Editing a minibinder against bacterial methionine--tRNA ligase

Target, methionine--tRNA ligase: MSNDLPKQAETRSAAETLSPSVDSSEIVNAGTPAIQAAAQQADEQIDIELFGRVKLRVGQIESAEKIEKSKKLLKLQVNLGPTYGKRQILAGISQFYQPEELVGRKIVVVANLKPAKLMGEESQGMLLAASNQDLSVLNLVDPGQDLEVGSEVR

Starting binder: SYELAKLKDYFIDLGDLAADSIMRGVIDAELIMRLLRNYVSRLSPEVRDMIGKYYNEAMREIEENAEDGEKVLDILNKFLDQVEEIYNQ

The predicted pose of the binder on its target:
């Protein structure tokens, strides 16, 4: 009879605690569980043909810089080799990596994503990173340094 | 004003939340609208009046485009630009 609590208490309670004088850290915390909850469904199996349509390449970061309107995004210039060329890629890794430590690093990039515009900047791909559930640890996927830029990842 | 500067900073964090959700292939427009509604509801009447037309438009557009993450982020960036214009006057 008196079940008047909302079923999405985590999302609601985090949103209800935000105020003009409150640190923006509550936005980050409120979003992480709710985003994961909204995305989490039983994972479908895929066939190898579907996975093969995702084009993964070794890229090399040539430059990195922060984005003024973002606390999380870095703007990376990434060389993907002769087929895909040089790309601007936005990545939410600023809290884990300083720009200067990224230059020269080889990474794994999804090379055939449709471009997206984030914070007034275009992103022409996505790097792969591994992270834990609460995003307190994040590591770039490392293909090693001895592969040529543009090498296939499969 | 100080309150407008804090609002600008809050939108930077909200934009980062939206950008992260897009990169993860998941958008939660209802969460975004709730966070924004709660924050705006705590602003002074003066600031709410200054942004009111733009706020109402943004909320309606986000709801109408809830399944399109890039569009939701575009709406947030548009609103941020409008707030910056007010702040810089």
């Amino acid at each position: 009879m008196s079940n008047d609590l909302p079923k999405q208490a985590e999302t609601r309670s985090a949103a209800e605690t935000l105020s003009p004088s409150v640190d923006s850290s509550e936005i980050v915390n409120a979003g992480t569980p709710a985003i994961q909850a909204a995305a989490q469904q039983a994972d479908e199996q895929i066939d190898i043909e579907l996975f093969g349509r995702v084009k993964l390449r070794v890229g090399q970061i040539e430059s990195a810089e922060k984005i003024e309107k973002s606390k999380k995004l870095l703007k990376l210039q990434v060389n993907l080799g002769p087929t895909y060329g040089k790309r601007q890629i936005l990545a939410g890794i600023s809290q884990f990596y300083q720009p200067e430590e990224l230059v020269g690093r080889k990474i794994v990039v999804v090379a055939n994503l449709k471009p997206a515009k984030l914070m007034g900047e275009e992103s022409q791909g996505m790097l792969l990173a591994a992270s834990n559930q609460d995003l307190s640890v994040l590591n770039l996927v490392d293909p090693g340094q001895d592969l040529e830029v543009g090498s296939e990842v499969r | 004003s100080y309150e407008l500067a804090k609002l600008k900073d809050y939108f930077i964090d909200l934009g980062d939340l939206a950008a992260d959700s897009i990169m993860r292939g998941v958008i939660d427009a209802e969460l975004i609208m709730r966070l924004l509604r709660n924050y705006v509801s705590r602003l002074s009447p003066e600031v709410r009046d200054m942004i009111g037309k733009y706020y109402n438009e943004a909320m309606r557009e986000i709801e109408e485009n809830a399944e399109d993450g890039e569009k939701v982020l575009d709406i947030l960036n548009k609103f941020l630009d409008q707030v910056e214009e007010i702040y810089n006057q």

All structures here were predicted, and every statement about binding rests on computed assessments of their interfaces rather than on measurement.

The first mutant carried p.Ile51Val, in the binder's third helix, and scored below the starting design, which remained the parent. Ile51 had no stable contact with the target, yet with valine the complex could not be modelled reliably. Removing a methyl group may have loosened the binder's own packing, though the contacts offered no explanation.

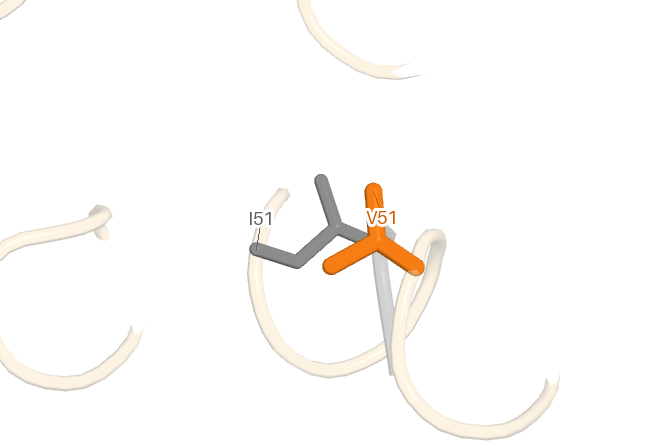
The p.Ile51Val mutant overlaid on the parent's pose, with no target residue close enough to draw; close-ups show old side chains in gray, new ones in orange and target residues in blue. Dashes in these pictures mark polar contacts in a single prediction; the text counts only contacts that most of the models share.

The same substitution in the fourth helix, p.Ile75Val, was predicted to impair binding and was dropped. Ile75 also lacked a lasting target contact, and the mutant's placement was uncertain. Any cost was presumably indirect, perhaps through the way the helices supported one another.

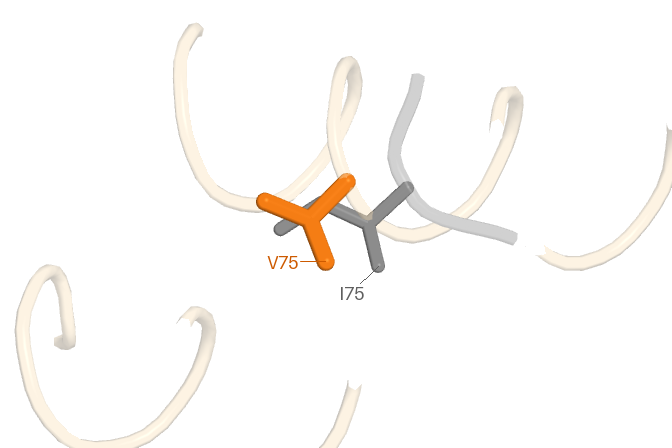
The p.Ile75Val mutant overlaid on the parent's pose, with no target residue within drawing range.

With p.Asn77His, also in the fourth helix, predicted affinity rose, and this mutant became the parent. Asn77 had only grazed target Met119 and Gly120, whereas histidine packed against Met119, plausibly because a ring offers methionine a broader surface. The binder also shifted: its Leu14 met target Ile27, while its Leu35 packed against target Glu26 and its Asn38 hydrogen-bonded to that glutamate. The benefit may have come partly from this repositioning.

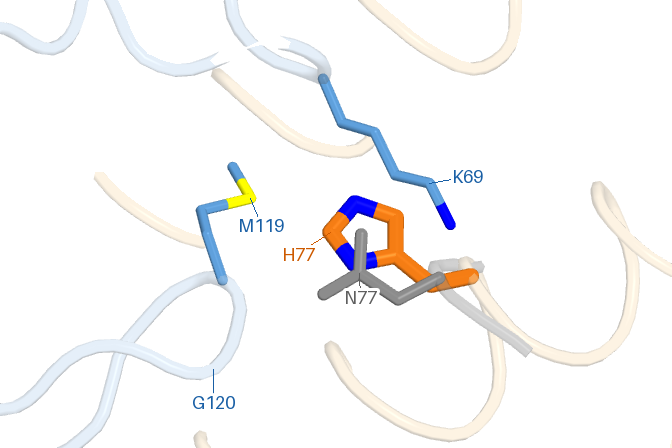
The p.Asn77His edit with target Lys69, Met119 and Gly120.

Combining p.Asp13Ser and p.His77Glu left predicted binding about level, so the parent stayed. In the first helix, Asp13 had hydrogen-bonded to target Ser24 and formed a salt bridge with target Lys71. Serine gave up the charge but hydrogen-bonded to Lys71 and touched target Ile27, while binder Asp9 took over the bond to Ser24. Glu77 still packed against Met119, although binder Asn38 lost its bond to Glu26. These exchanges may have roughly cancelled.

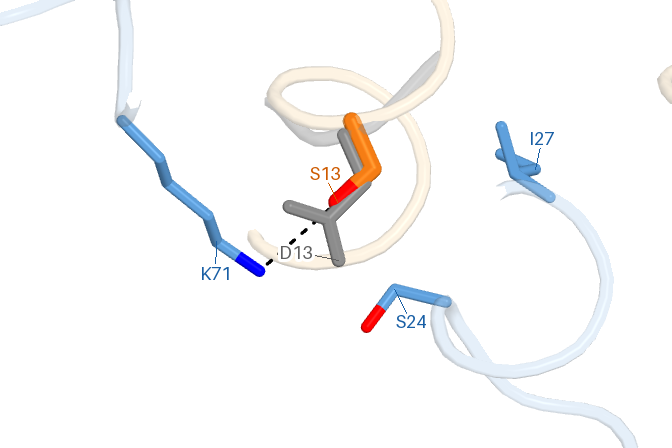
The p.Asp13Ser edit with target Ser24, Ile27 and Lys71.

A mutant pairing p.Leu14Glu with p.Leu31Phe scored far below the parent and was discarded. Leu14, in the first helix, had rested on target Ile27, and Leu31, in the second, on target Gly31 and Ile35. No dependable binding arrangement emerged afterwards. A charge against this nonpolar surface could have been costly, as could a bulky ring in a space fitted to leucine, but the effects could not be separated.

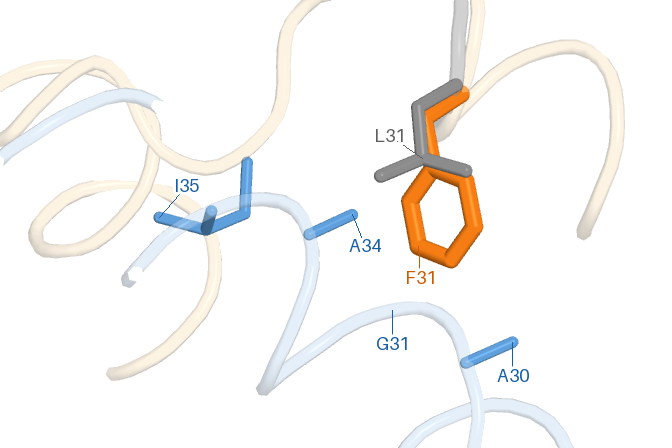
The p.Leu31Phe edit overlaid on the parent's pose, with target Ala30, Gly31, Ala34 and Ile35.

The modelled interaction became much weaker with p.Asp20Leu and p.Ser21Ile, neighbours in the first helix, and neither was kept. Asp20 had no persistent target contact, while Ser21 had packed against target Ile35. The mutant could not be positioned with confidence. Although nonpolar side chains might seem to suit an isoleucine, these larger ones may have crowded the interface.

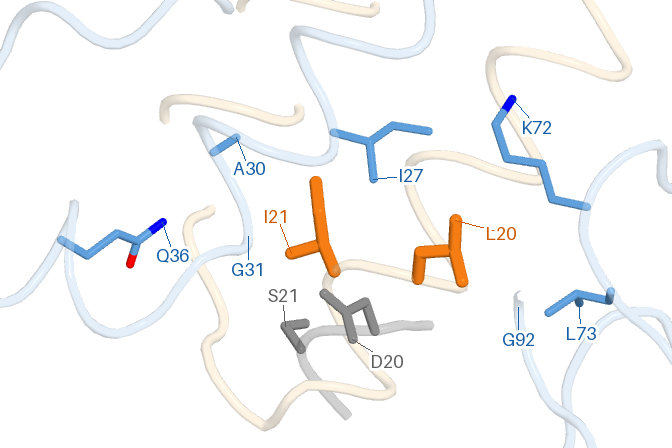
The p.Asp20Leu and p.Ser21Ile edits with target Ile27, Ala30, Gly31, Gln36, Lys72, Leu73 and Gly92.

On its own, p.Asp16Asn in the first helix was predicted to impair binding severely and was rejected. Asp16 had packed against a target loop, hydrogen-bonding to Ser70 and to the backbone of Lys71 and Lys72. With asparagine, no reliable complex was obtained. The two side chains are almost the same size, but the amide removes the negative charge and replaces an acceptor oxygen with a donor group. This lysine-rich loop probably favored a carboxylate able to accept hydrogen bonds through both oxygens.

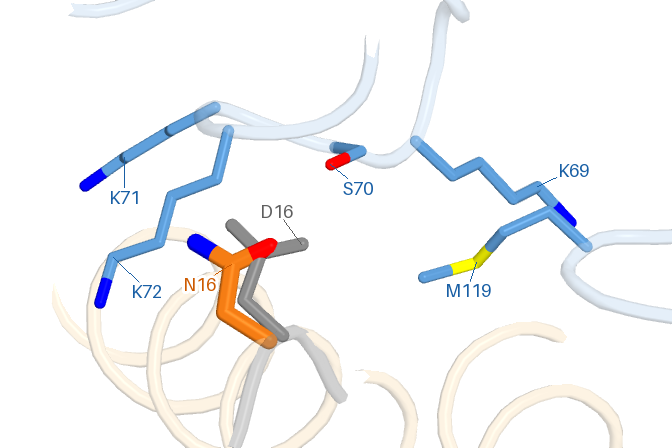
The p.Asp16Asn mutant overlaid on the parent's pose, with target Lys69, Ser70, Lys71, Lys72 and Met119.

Predicted affinity fell with p.Leu31Asp, leaving the parent in place. Leucine had covered target Gly31 and Ile35, whereas aspartate made no steady contact and the binder adopted a different pose. A short, charged side chain was probably a poor partner for that nonpolar patch. Together with the earlier phenylalanine mutant, this suggested that both size and polarity mattered here.

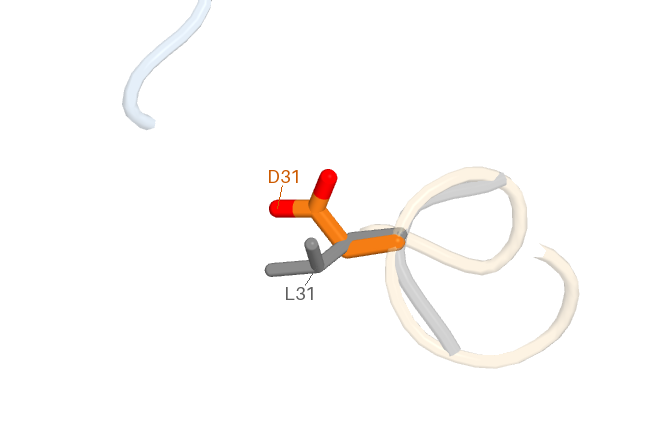
The p.Leu31Asp edit, with the old binder overlaid on the new pose and no target residue near enough to draw.

The p.Leu17Phe mutant, altered in the first helix, scored above the parent and replaced it. Leucine and phenylalanine both packed against target Ile27, Gly31 and Ile35, so the gain involved no new partner. Glycine has no side chain and can leave a shallow hollow on a helix, which the larger, flat ring may have filled more completely.

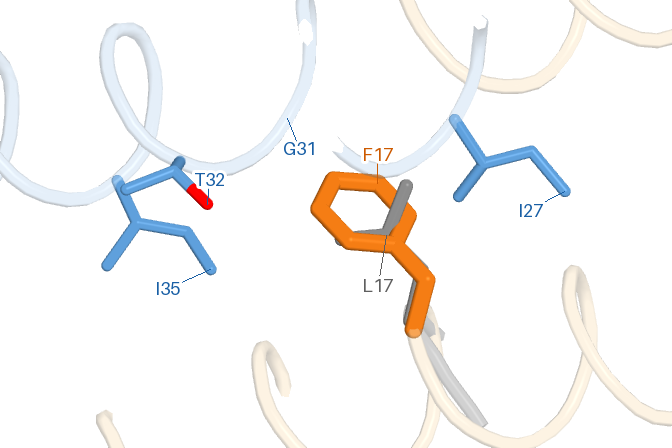
The p.Leu17Phe edit with target Ile27, Gly31, Thr32 and Ile35.

Together, p.Tyr10Phe in the first helix and p.Leu73Met in the fourth weakened the modelled interaction, and both were set aside. Tyr10 had touched target Asp23 and Ile27, but phenylalanine held neither. Binder Leu73 had spanned target Leu118 and Met119, while methionine retained only Met119. As the pose shifted, binder Asp13 lost its hydrogen bond to Ser24 and its packing on Lys71, and binder Arg24 left target Ile35. Either edit could have started these losses.

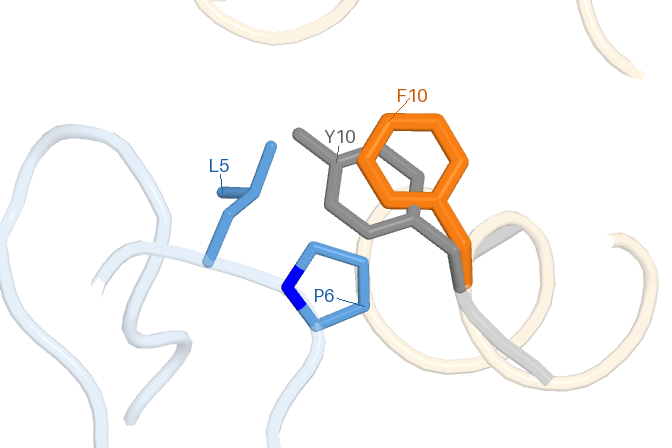
The p.Tyr10Phe edit, with the old binder overlaid on the new pose and target Leu5 and Pro6 shown.

Predicted affinity dropped sharply for p.Arg24Glu with p.Leu73Ser, so the parent was retained. Arg24, in the first helix, had lain against target Ile35, and binder Leu73 against target Leu118 and Met119. The mutant had no trustworthy pose. Glutamate reversed the charge and shortened the side chain, while serine removed most of a hydrophobic surface. Both were plausible causes, and neither was tested alone.

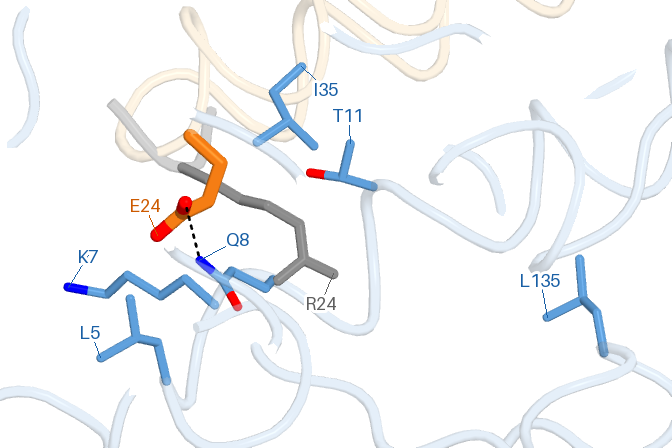
The p.Arg24Glu edit with target Leu5, Lys7, Gln8, Thr11, Ile35 and Leu135.

The combination of p.Phe11Leu in the first helix and p.Ile27Phe in the following binder loop was predicted to improve binding, and both edits were carried forward. Neither position had a stable target contact before or after, so the contacts did not explain the gain. Repacking within the binder was one possibility.

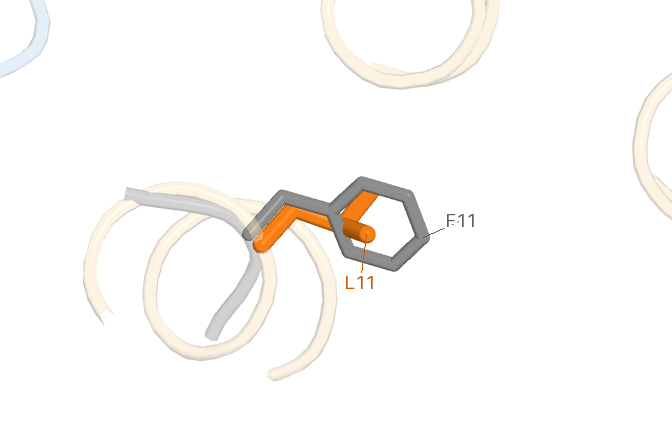
The p.Phe11Leu edit, with no target residue close enough to appear.

With p.Tyr2His and p.Glu70Leu, the mutant scored far below the parent and was abandoned. Position 2, at the start of the first helix, stayed clear of the target. Glu70, in the fourth helix, had packed against target Ala116 and hydrogen-bonded to the backbone of Lys117. Leucine touched Ala116 and Leu118 but could not make that bond.

Binder Phe17 and Leu35 gained contact with target Ala30, while binder Ile12, Ile22 and Met23 lost their packing on target Lys69, Leu118 and Leu73, respectively. The missing backbone bond may have unsettled this region, although p.Tyr2His could also have contributed.

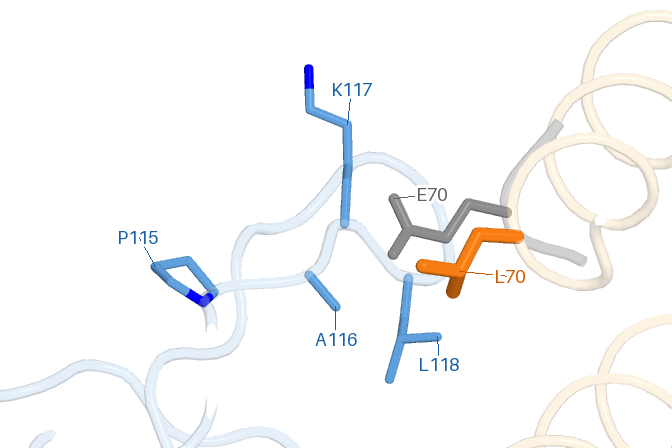
The p.Glu70Leu edit with target Pro115, Ala116, Lys117 and Leu118.

The modelled interaction grew stronger with p.Leu14Met and p.His77Val, making this mutant the parent. Met14 packed against target Ile27 as leucine had, and its flexible, nonpolar chain may have fitted more closely. His77 had by then only brushed target Lys69, and valine only brushed Met119, so a ring was evidently not required there. Binder Ile12 lost contact with Lys69. The contacts gave no clear reason for the gain, and neither edit could be credited alone.

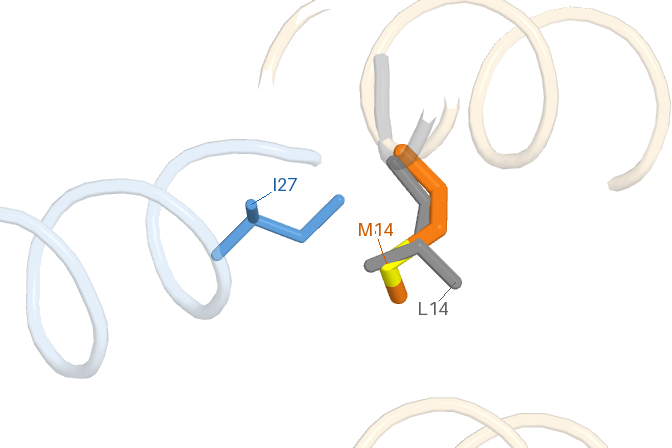
The p.Leu14Met edit with target Ile27.

Tested alone, p.Tyr10Phe made no appreciable difference to predicted binding and was not adopted. Removing the hydroxyl cost position 10 its contact with target Ile27, the pose shifted, and binder Leu35 left target Glu26. Those contacts seemed dispensable in this setting. The result cast suspicion on p.Leu73Met in the earlier pair, although the parents differed.

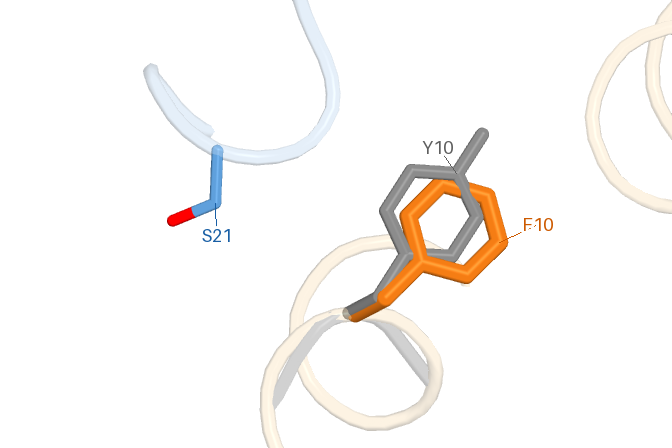
The p.Tyr10Phe edit, with the old binder overlaid on the new pose and target Ser21 shown.

The best design overall carried p.Phe11Leu, p.Leu14Met, p.Leu17Phe, p.Ile27Phe and p.Asn77Val, the last reached by way of histidine. It scored far above the starting binder and had a confidently predicted interface.

Final binder: SYELAKLKDYLIDMGDFAADSIMRGVFDAELIMRLLRNYVSRLSPEVRDMIGKYYNEAMREIEENAEDGEKVLDILVKFLDQVEEIYNQ

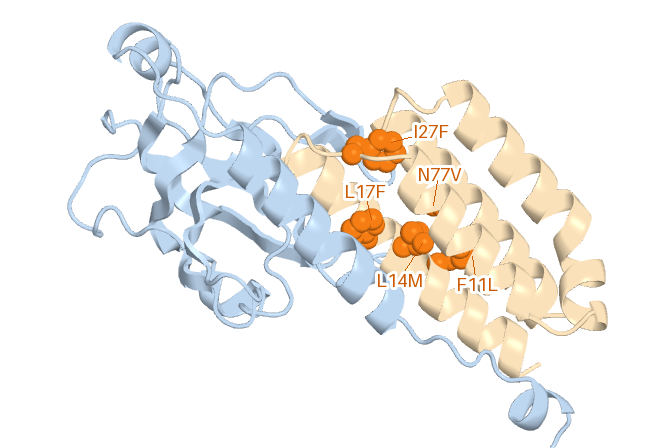
The final complex, with the target in pale blue, the binder in pale orange and side chains that differ from the start as orange spheres.

Overall, the predictions favored acidic side chains facing the target loop from Lys69 to Lys72. Binder Asp16 had the clearest support, since even asparagine was not tolerated. Binder Asp9 and Asp13 paired with target Lys71, and binder Asp81 and Glu84 with target Lys69, although serine at 13 was accommodated alongside another edit. Elsewhere, binder Arg42 formed a salt bridge with target Glu26.

Against target Ile27, Gly31 and Ile35, the predictions favored fitted nonpolar surfaces: phenylalanine at binder position 17, methionine or leucine at 14, and leucine at 31, though that contact did not persist in the final model. Around target Ala116 to Met119, the preferred design kept hydrophobic Ile22, Met23 and Leu73, with Glu70 bonding to the backbone. Position 77 accepted varied side chains.

The changes to avoid, by these predictions, were neutralizing Asp16, placing a charge on the nonpolar patch, and trimming binder Ile51 or Ile75 despite their lack of target contact. Evidence from paired edits also argued, less firmly, against enlarging positions 20 and 21 or replacing binder Arg24, Glu70 or Leu73.